Side-chain substitutions in a minibinder against a Dyadobacter DUF4242 domain-containing protein

The site on this DUF4242 domain-containing protein, from an unclassified Dyadobacter, mixes nonpolar and charged side chains across helix, strand and loop. A binder must cover the nonpolar surface while leaving the neighboring charges, most of them acidic, either solvated or paired.

Target sequence: MKHFILNAALDGAGIQENYNGEFLNPDELLLCQKIVEDLKMWISRYQKEICNEDIDYLMVCDNEREGICIARKLKNELQHVRIEYLSDILMIEIY

The starting minibinder has 75 residues and meets the site mainly through two helices.

Starting sequence: NKISKEDLQEFLDDAIERAKYNEKKIKELDGPKGEFLKNRFNRFKKRLKKLIEKALESGDVDSENIKKAIEFLSQ

In silico complex, binder last:
């Protein structure tokens, strides 16, 4: 069973296989275009927050909620995979 | 969409409880996976603490559970 991590770290955000894997190209995952677009937009917003010297805690919490939402969409789209959402403030198995 | 104060309170309470659970789980892990997650969890506590401090400073949250979490996250 493949194990995907939706990783939201300060040094980068994206989807990877296993904890130490390289970030995968979302276009290569055979996902519907809407999910690919949502994932790319979420990665961009998370990277923008990383560059902000003053922490916008409301934006961080909103990004976390959206990251979980995207992880659930990935679980629904991908068959027979384990999905985990891993950020700098949450670690959640997606069932 | 902007998170409401009620949703922010609930989100932070949940994040704190998950952090306590995950600390226990991570302590039991060995090898390279365990070391990766232990290092990630140290950064994790620092960031969650900062978010909680900002939310408390702004008056957007107010609970004893959130205030006590500062002690847990400072360890």

All structures and binding outcomes here are computational estimates, and none has been measured. Each trial makes one or two substitutions in the reference, meaning the best binder so far, which is initially the starting design.

1. When it comes to I3L with L12A, predicted binding gets worse. In the reference, the binder's loop residue Ile3 rests against target Leu58, Asp62 and Arg65, with a backbone hydrogen bond to Asp62, while Leu12 in its first helix only grazes target Cys61. The variant cannot be placed reliably on the target, and the two effects cannot be separated. Neither substitution is kept.

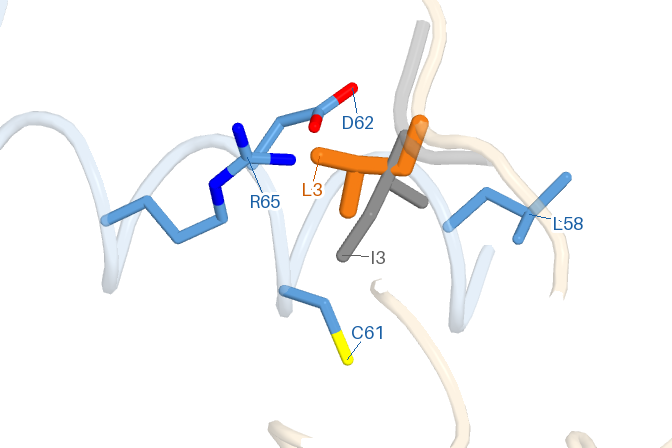
I3L overlaid on the reference pose near target Leu58, Cys61, Asp62 and Arg65, with the old side chain gray, the new one orange and target residues blue. In every panel, a dashed line is a polar contact in that particular model; the discussion ignores those that don't recur across predictions.

2. L8H: modelled binding deteriorates versus the reference. Leu8, in the binder's first helix, lies against target Tyr57 and Cys61. The histidine variant has no dependable binding geometry, plausibly because a polar imidazole is a poor match for this nonpolar patch. Leu8 stays.

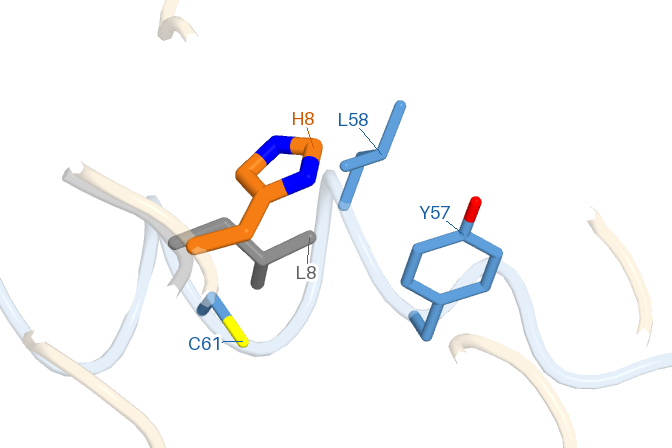
L8H overlaid on the reference pose beside target Tyr57, Leu58 and Cys61.

3. For L12H, the computed call is far worse. Binder Leu12 makes only marginal contact with target Cys61, and the variant's position is uncertain, so the contacts do not explain so large a loss. Leucine may instead support the binder's own helix packing, and it is retained.

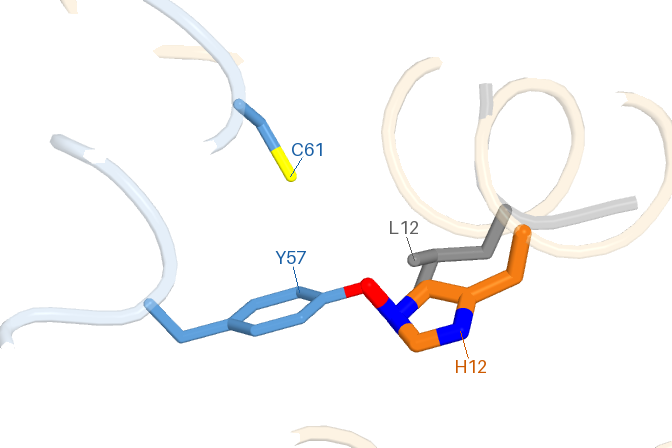
L12H with target Tyr57 and Cys61.

4. With L48N, predicted binding comes out much weaker than for the reference. Leu48, in the binder's second helix, sits against target Ile89, whereas the variant yields no trustworthy complex. An amide is probably costly to bury here, and asparagine also favors helices less than leucine does. The substitution is dropped.

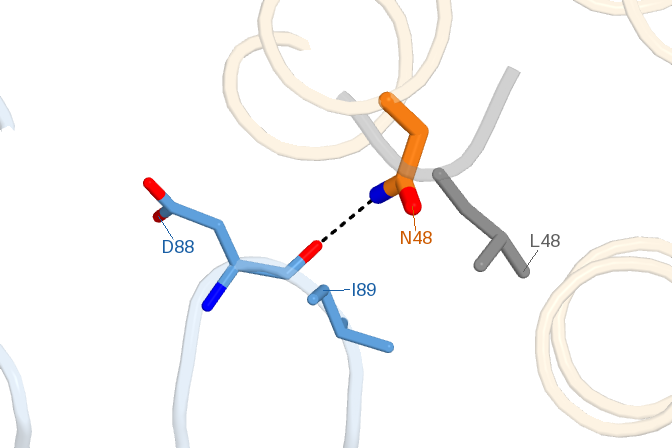
L48N with target Asp88 and Ile89.

5. With K2R and F44M, the binder is predicted to bind much more avidly. In the binder's N-terminal loop, Arg2 settles against target Asp62, which Lys2 only brushes. In its second helix, Met44 keeps the phenylalanine's contacts with target Asp88, Ile89 and Leu90 and adds Met91, although binder Arg43 loses contact with target Leu10. A flexible thioether may follow this surface better than a rigid ring, but neither substitution is tested alone. The pair is carried forward in the new reference.

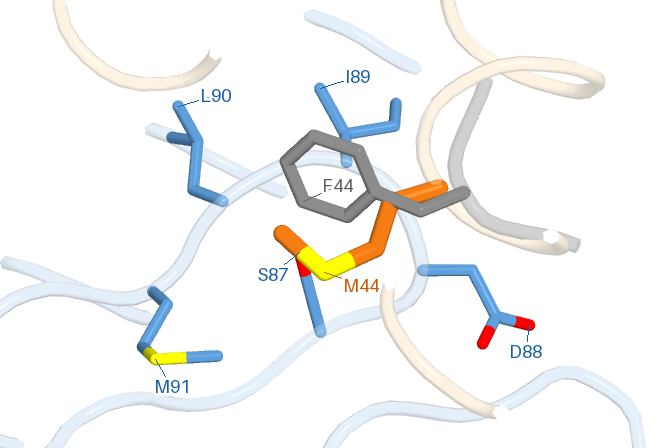
F44M with target Ser87, Asp88, Ile89, Leu90 and Met91.

6. As for L51I, predicted binding stays about where it was. Leu51, in the binder's second helix, touches target Tyr57, Val60 and Cys61. Isoleucine exchanges Cys61 for target Ile89, and binder Ser58 stops packing against Tyr57. The isomer appears to supply comparable nonpolar coverage, and the reference keeps leucine.

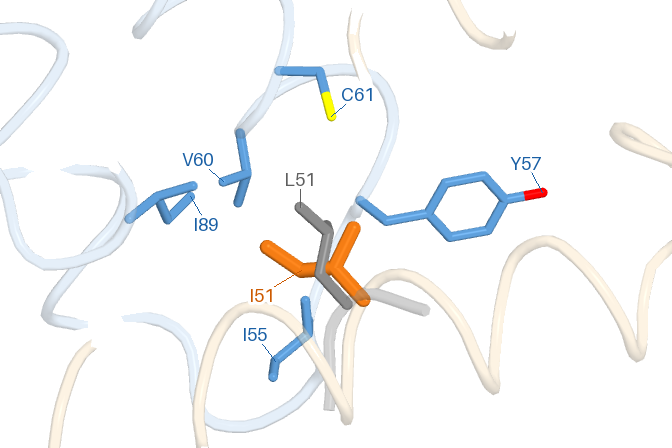
L51I with target Ile55, Tyr57, Val60, Cys61 and Ile89.

7. L51D: computed binding deteriorates sharply versus the reference. No reliable arrangement emerges once binder Leu51 becomes aspartate. The likely cause is the cost of desolvating a carboxylate against target Tyr57, Val60 and Cys61, which offer no countercharge. The variant is discarded.

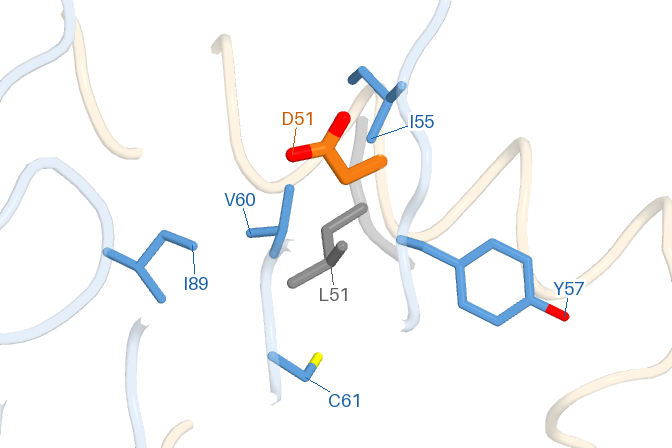
L51D overlaid on the reference pose among target Ile55, Tyr57, Val60, Cys61 and Ile89.

8. For I3K with M44Y, the prediction is far worse. In the reference, binder Ile3 covers target Leu58, Asp62 and Arg65, and binder Met44 spans target Asp88 to Met91. The variant's contacts cannot be assigned with confidence. Lysine could be repelled by Arg65, or tyrosine could fit poorly where methionine lies, and either might account for the loss. Neither is adopted.

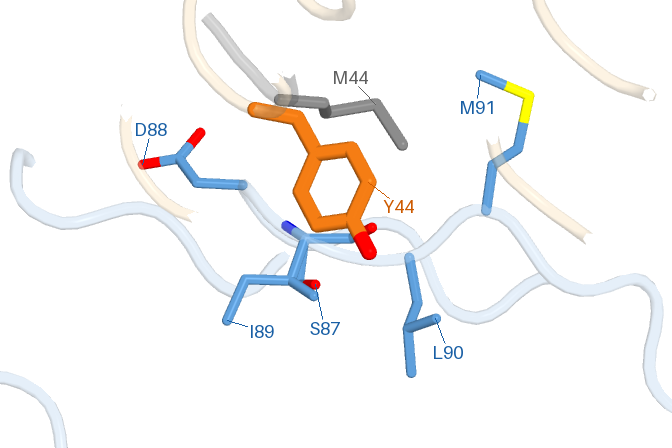
M44Y overlaid on the reference pose along target Ser87 to Met91.

9. With L51I and K54V, modelled binding comes out weaker than for the reference. Binder Ile51 meets target Val60 and Ile89 but lacks the leucine's contacts with Tyr57 and Cys61, while binder Val54 touches Tyr57 as the lysine does. Binder Arg40 also trades a hydrogen bond to the target Leu86 backbone for packing against Ser87. Since L51I alone is neutral, the loss probably reflects K54V or the combination, perhaps because two β-branched residues sit awkwardly a helical turn apart. Both are set aside.

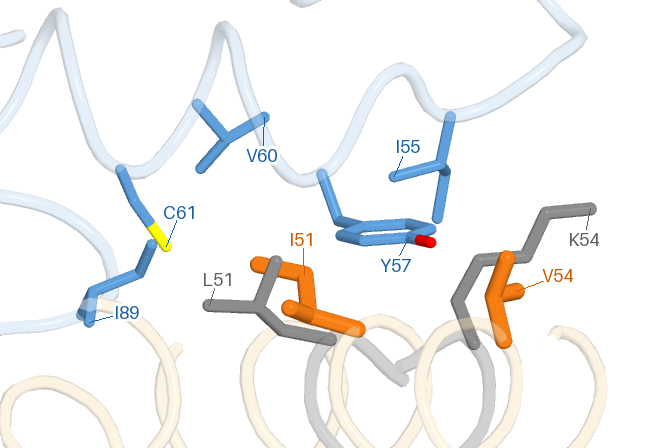
L51I and K54V with target Ile55, Tyr57, Val60, Cys61 and Ile89.

10. With R43Q, the binder is expected to bind less avidly. Arg43, in the binder's second helix, forms a salt bridge with target Asp88, which the shorter, neutral glutamine scarcely reaches. Loss of the charge pair is the simplest explanation, and arginine is retained.

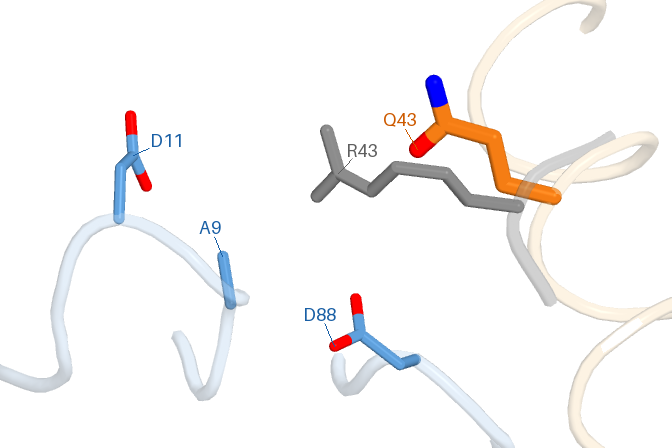
R43Q with target Ala9, Asp11 and Asp88.

11. When it comes to K50P with A55N, predicted binding gets much worse. In the reference, binder Lys50 has no persistent target partner and binder Ala55 lies against target Tyr57. The variant has no well-defined placement. Proline probably disrupts the second helix, though a polar amide beside the tyrosine ring could also contribute. The reference is unchanged.

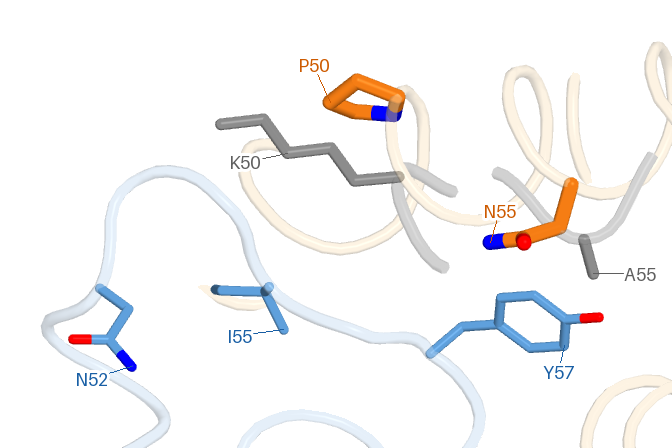
K50P and A55N with target Asn52, Ile55 and Tyr57.

12. R40Y with M44R: computed binding declines versus the reference. Arg40, in the binder's second helix, pairs with target Asp88 and hydrogen-bonds to Asn7 and the backbones of Leu86 and Ser87. Of these polar links, Tyr40 keeps only the one to Ser87, while lying against target Ala9, Leu86, Ser87, Leu90 and Ile92. Binder Arg44 forms its own salt bridge with Asp88 but gives up the methionine's contacts with target Ile89 and Met91. Contacts also shift along the binder's N-terminal loop and first helix. The gains apparently fail to offset the losses, and the pair is not kept.

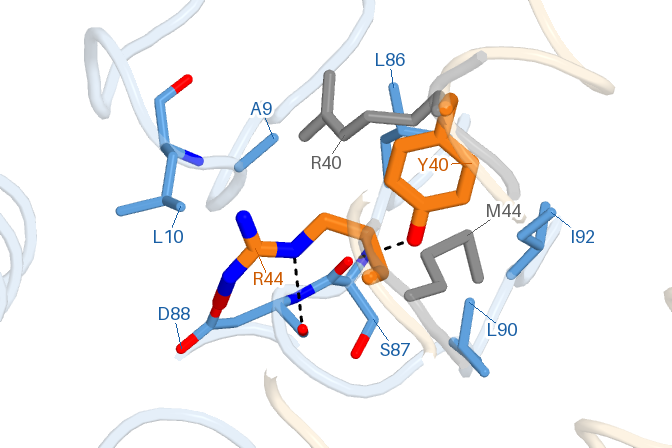
R40Y and M44R with target Ala9, Leu10, Leu86, Ser87, Asp88, Leu90 and Ile92.

13. For R2H with L51A, the computed call is far worse. The reference places binder Arg2 on target Asp62 and binder Leu51 on target Tyr57, Val60 and Cys61, but the variant cannot be positioned reliably. Alanine is probably too small to fill the leucine's space, although the histidine may share responsibility. Both are dropped.

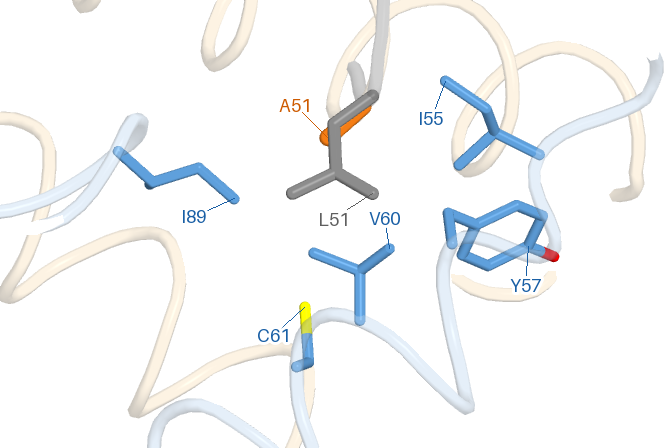
L51A with target Ile55, Tyr57, Val60, Cys61 and Ile89.

14. With S4G and L37K, predicted binding comes out about equal to the reference. Binder loop position 4 makes no lasting target contact in either form. In the second helix, Lys37 preserves the leucine's packing against target Tyr19 and Met91 and pairs with target Glu84, but approaches the like charge of Arg82. Elsewhere, packing shifts, and binder Asp7 and Arg40 lose their salt bridges to target Arg65 and Asp88, respectively. The changes seem to cancel, and the reference stands.

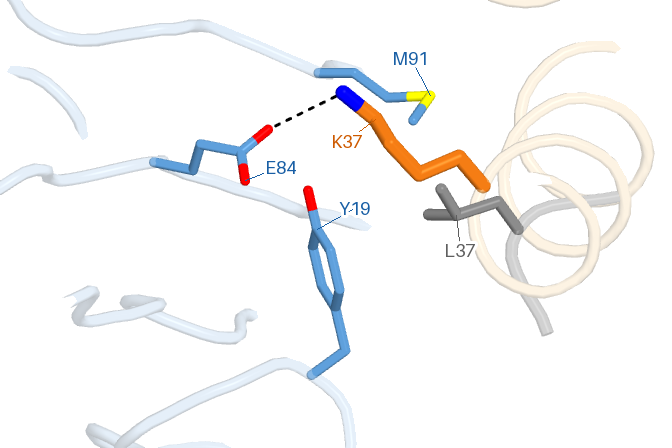
L37K with target Tyr19, Glu84 and Met91.

15. With K50M, the binder is expected to bind much as before. Binder Met50 reaches target Ile55, whereas the reference lysine has no consistent partner. The added contact may be too peripheral to matter, and it is not carried forward.

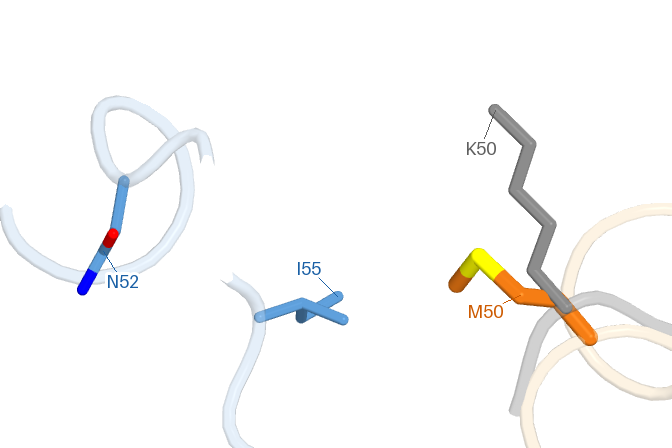
K50M with target Asn52 and Ile55.

16. As for A15S with S58D, modelled binding is essentially unchanged. In the binder's first helix, Ala15 skims target Leu90, and serine skims both Ile89 and Leu90. In its second, Asp58 reproduces the serine's hydrogen bond and packing with target Tyr57, which may explain the tolerance. Binder Leu8 loses contact with target Cys61, and binder Phe11 with target Arg65 and Leu90, without evident net cost. Neither substitution is adopted.

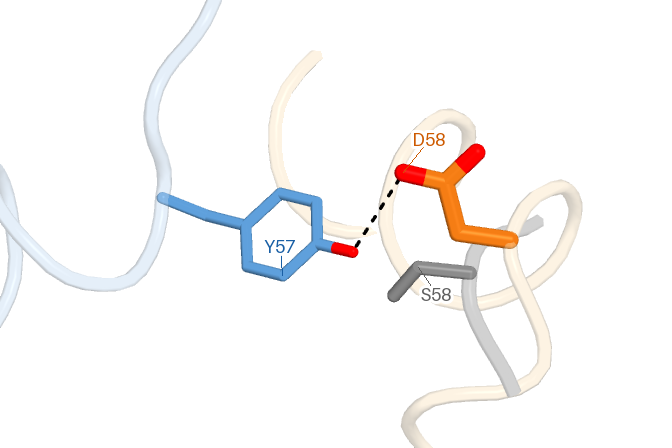
S58D with target Tyr57.

17. F36L: predicted binding holds steady versus the reference. Phe36, in the binder's second helix, leans on target Tyr19, while leucine merely brushes target Asn20. The aromatic contact seems dispensable, perhaps because binder Leu37 also covers Tyr19. The reference keeps phenylalanine.

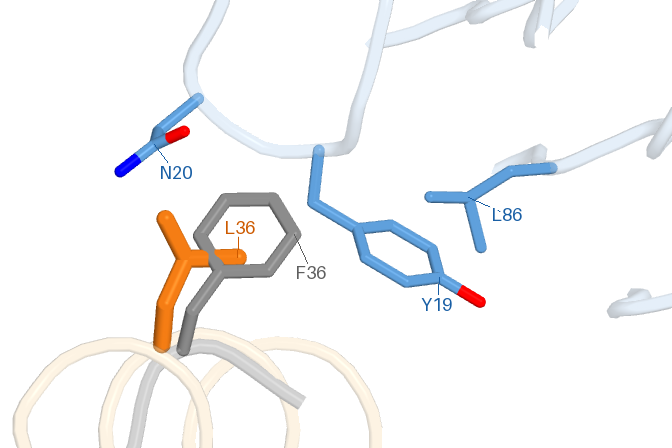
F36L with target Tyr19, Asn20 and Leu86.

18. For A55V, the computed call is better. At this position in the binder's second helix, alanine and valine both rest against target Tyr57. No new partner appears, so the gain presumably comes from fuller coverage of the ring by the larger nonpolar side chain. The substitution is kept.

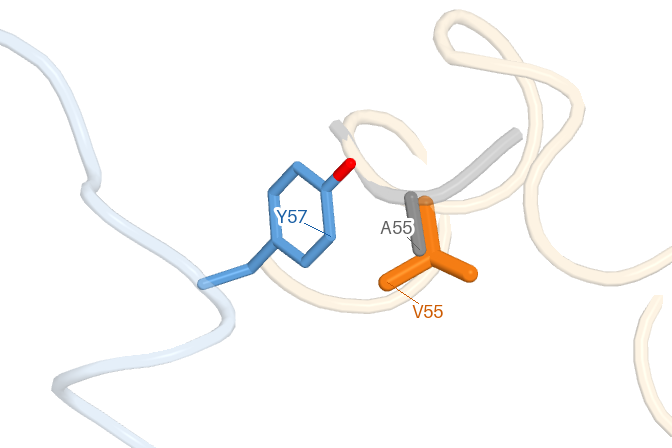
A55V with target Tyr57.

The best design overall carries K2R, F44M and A55V. It is predicted to bind far better than the starting design, and its interface is modelled with confidence.

Final sequence: NRISKEDLQEFLDDAIERAKYNEKKIKELDGPKGEFLKNRFNRMKKRLKKLIEKVLESGDVDSENIKKAIEFLSQ

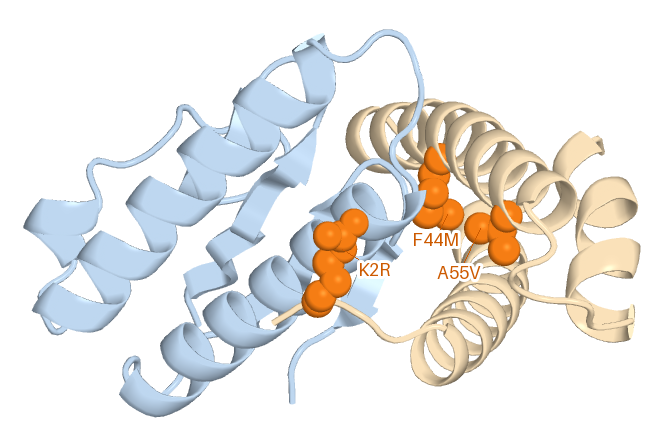
The final complex, with the target pale blue, the binder pale orange and the side chains changed by K2R, F44M and A55V as orange spheres.

The predictions favor nonpolar coverage of the target helix bearing Tyr57, Val60 and Cys61, supplied by binder Leu8, leucine or isoleucine at 51, and valine at 55. Binder Ile3 and Phe11 extend this surface, although neither is tested alone. Against target Asp88 to Met91, they favor binder Leu48 and Met44, with the methionine's benefit seen only alongside Arg2. Target Asp88 appears to want a positive partner at binder position 43, and binder Arg40 adds further charge pairing and hydrogen bonds.

The predictions disfavor the polar or charged replacements tried at binder positions 8, 12, 48 and 51, even where direct contact is slight. Paired substitutions also caution, less conclusively, against alanine at 51, proline at 50, valine at 54, and tyrosine or arginine at 44. Binder positions 4, 15, 36, 37 and 58 tolerate the substitutions tried, as 50 tolerates methionine, but none of these variants improves predicted binding.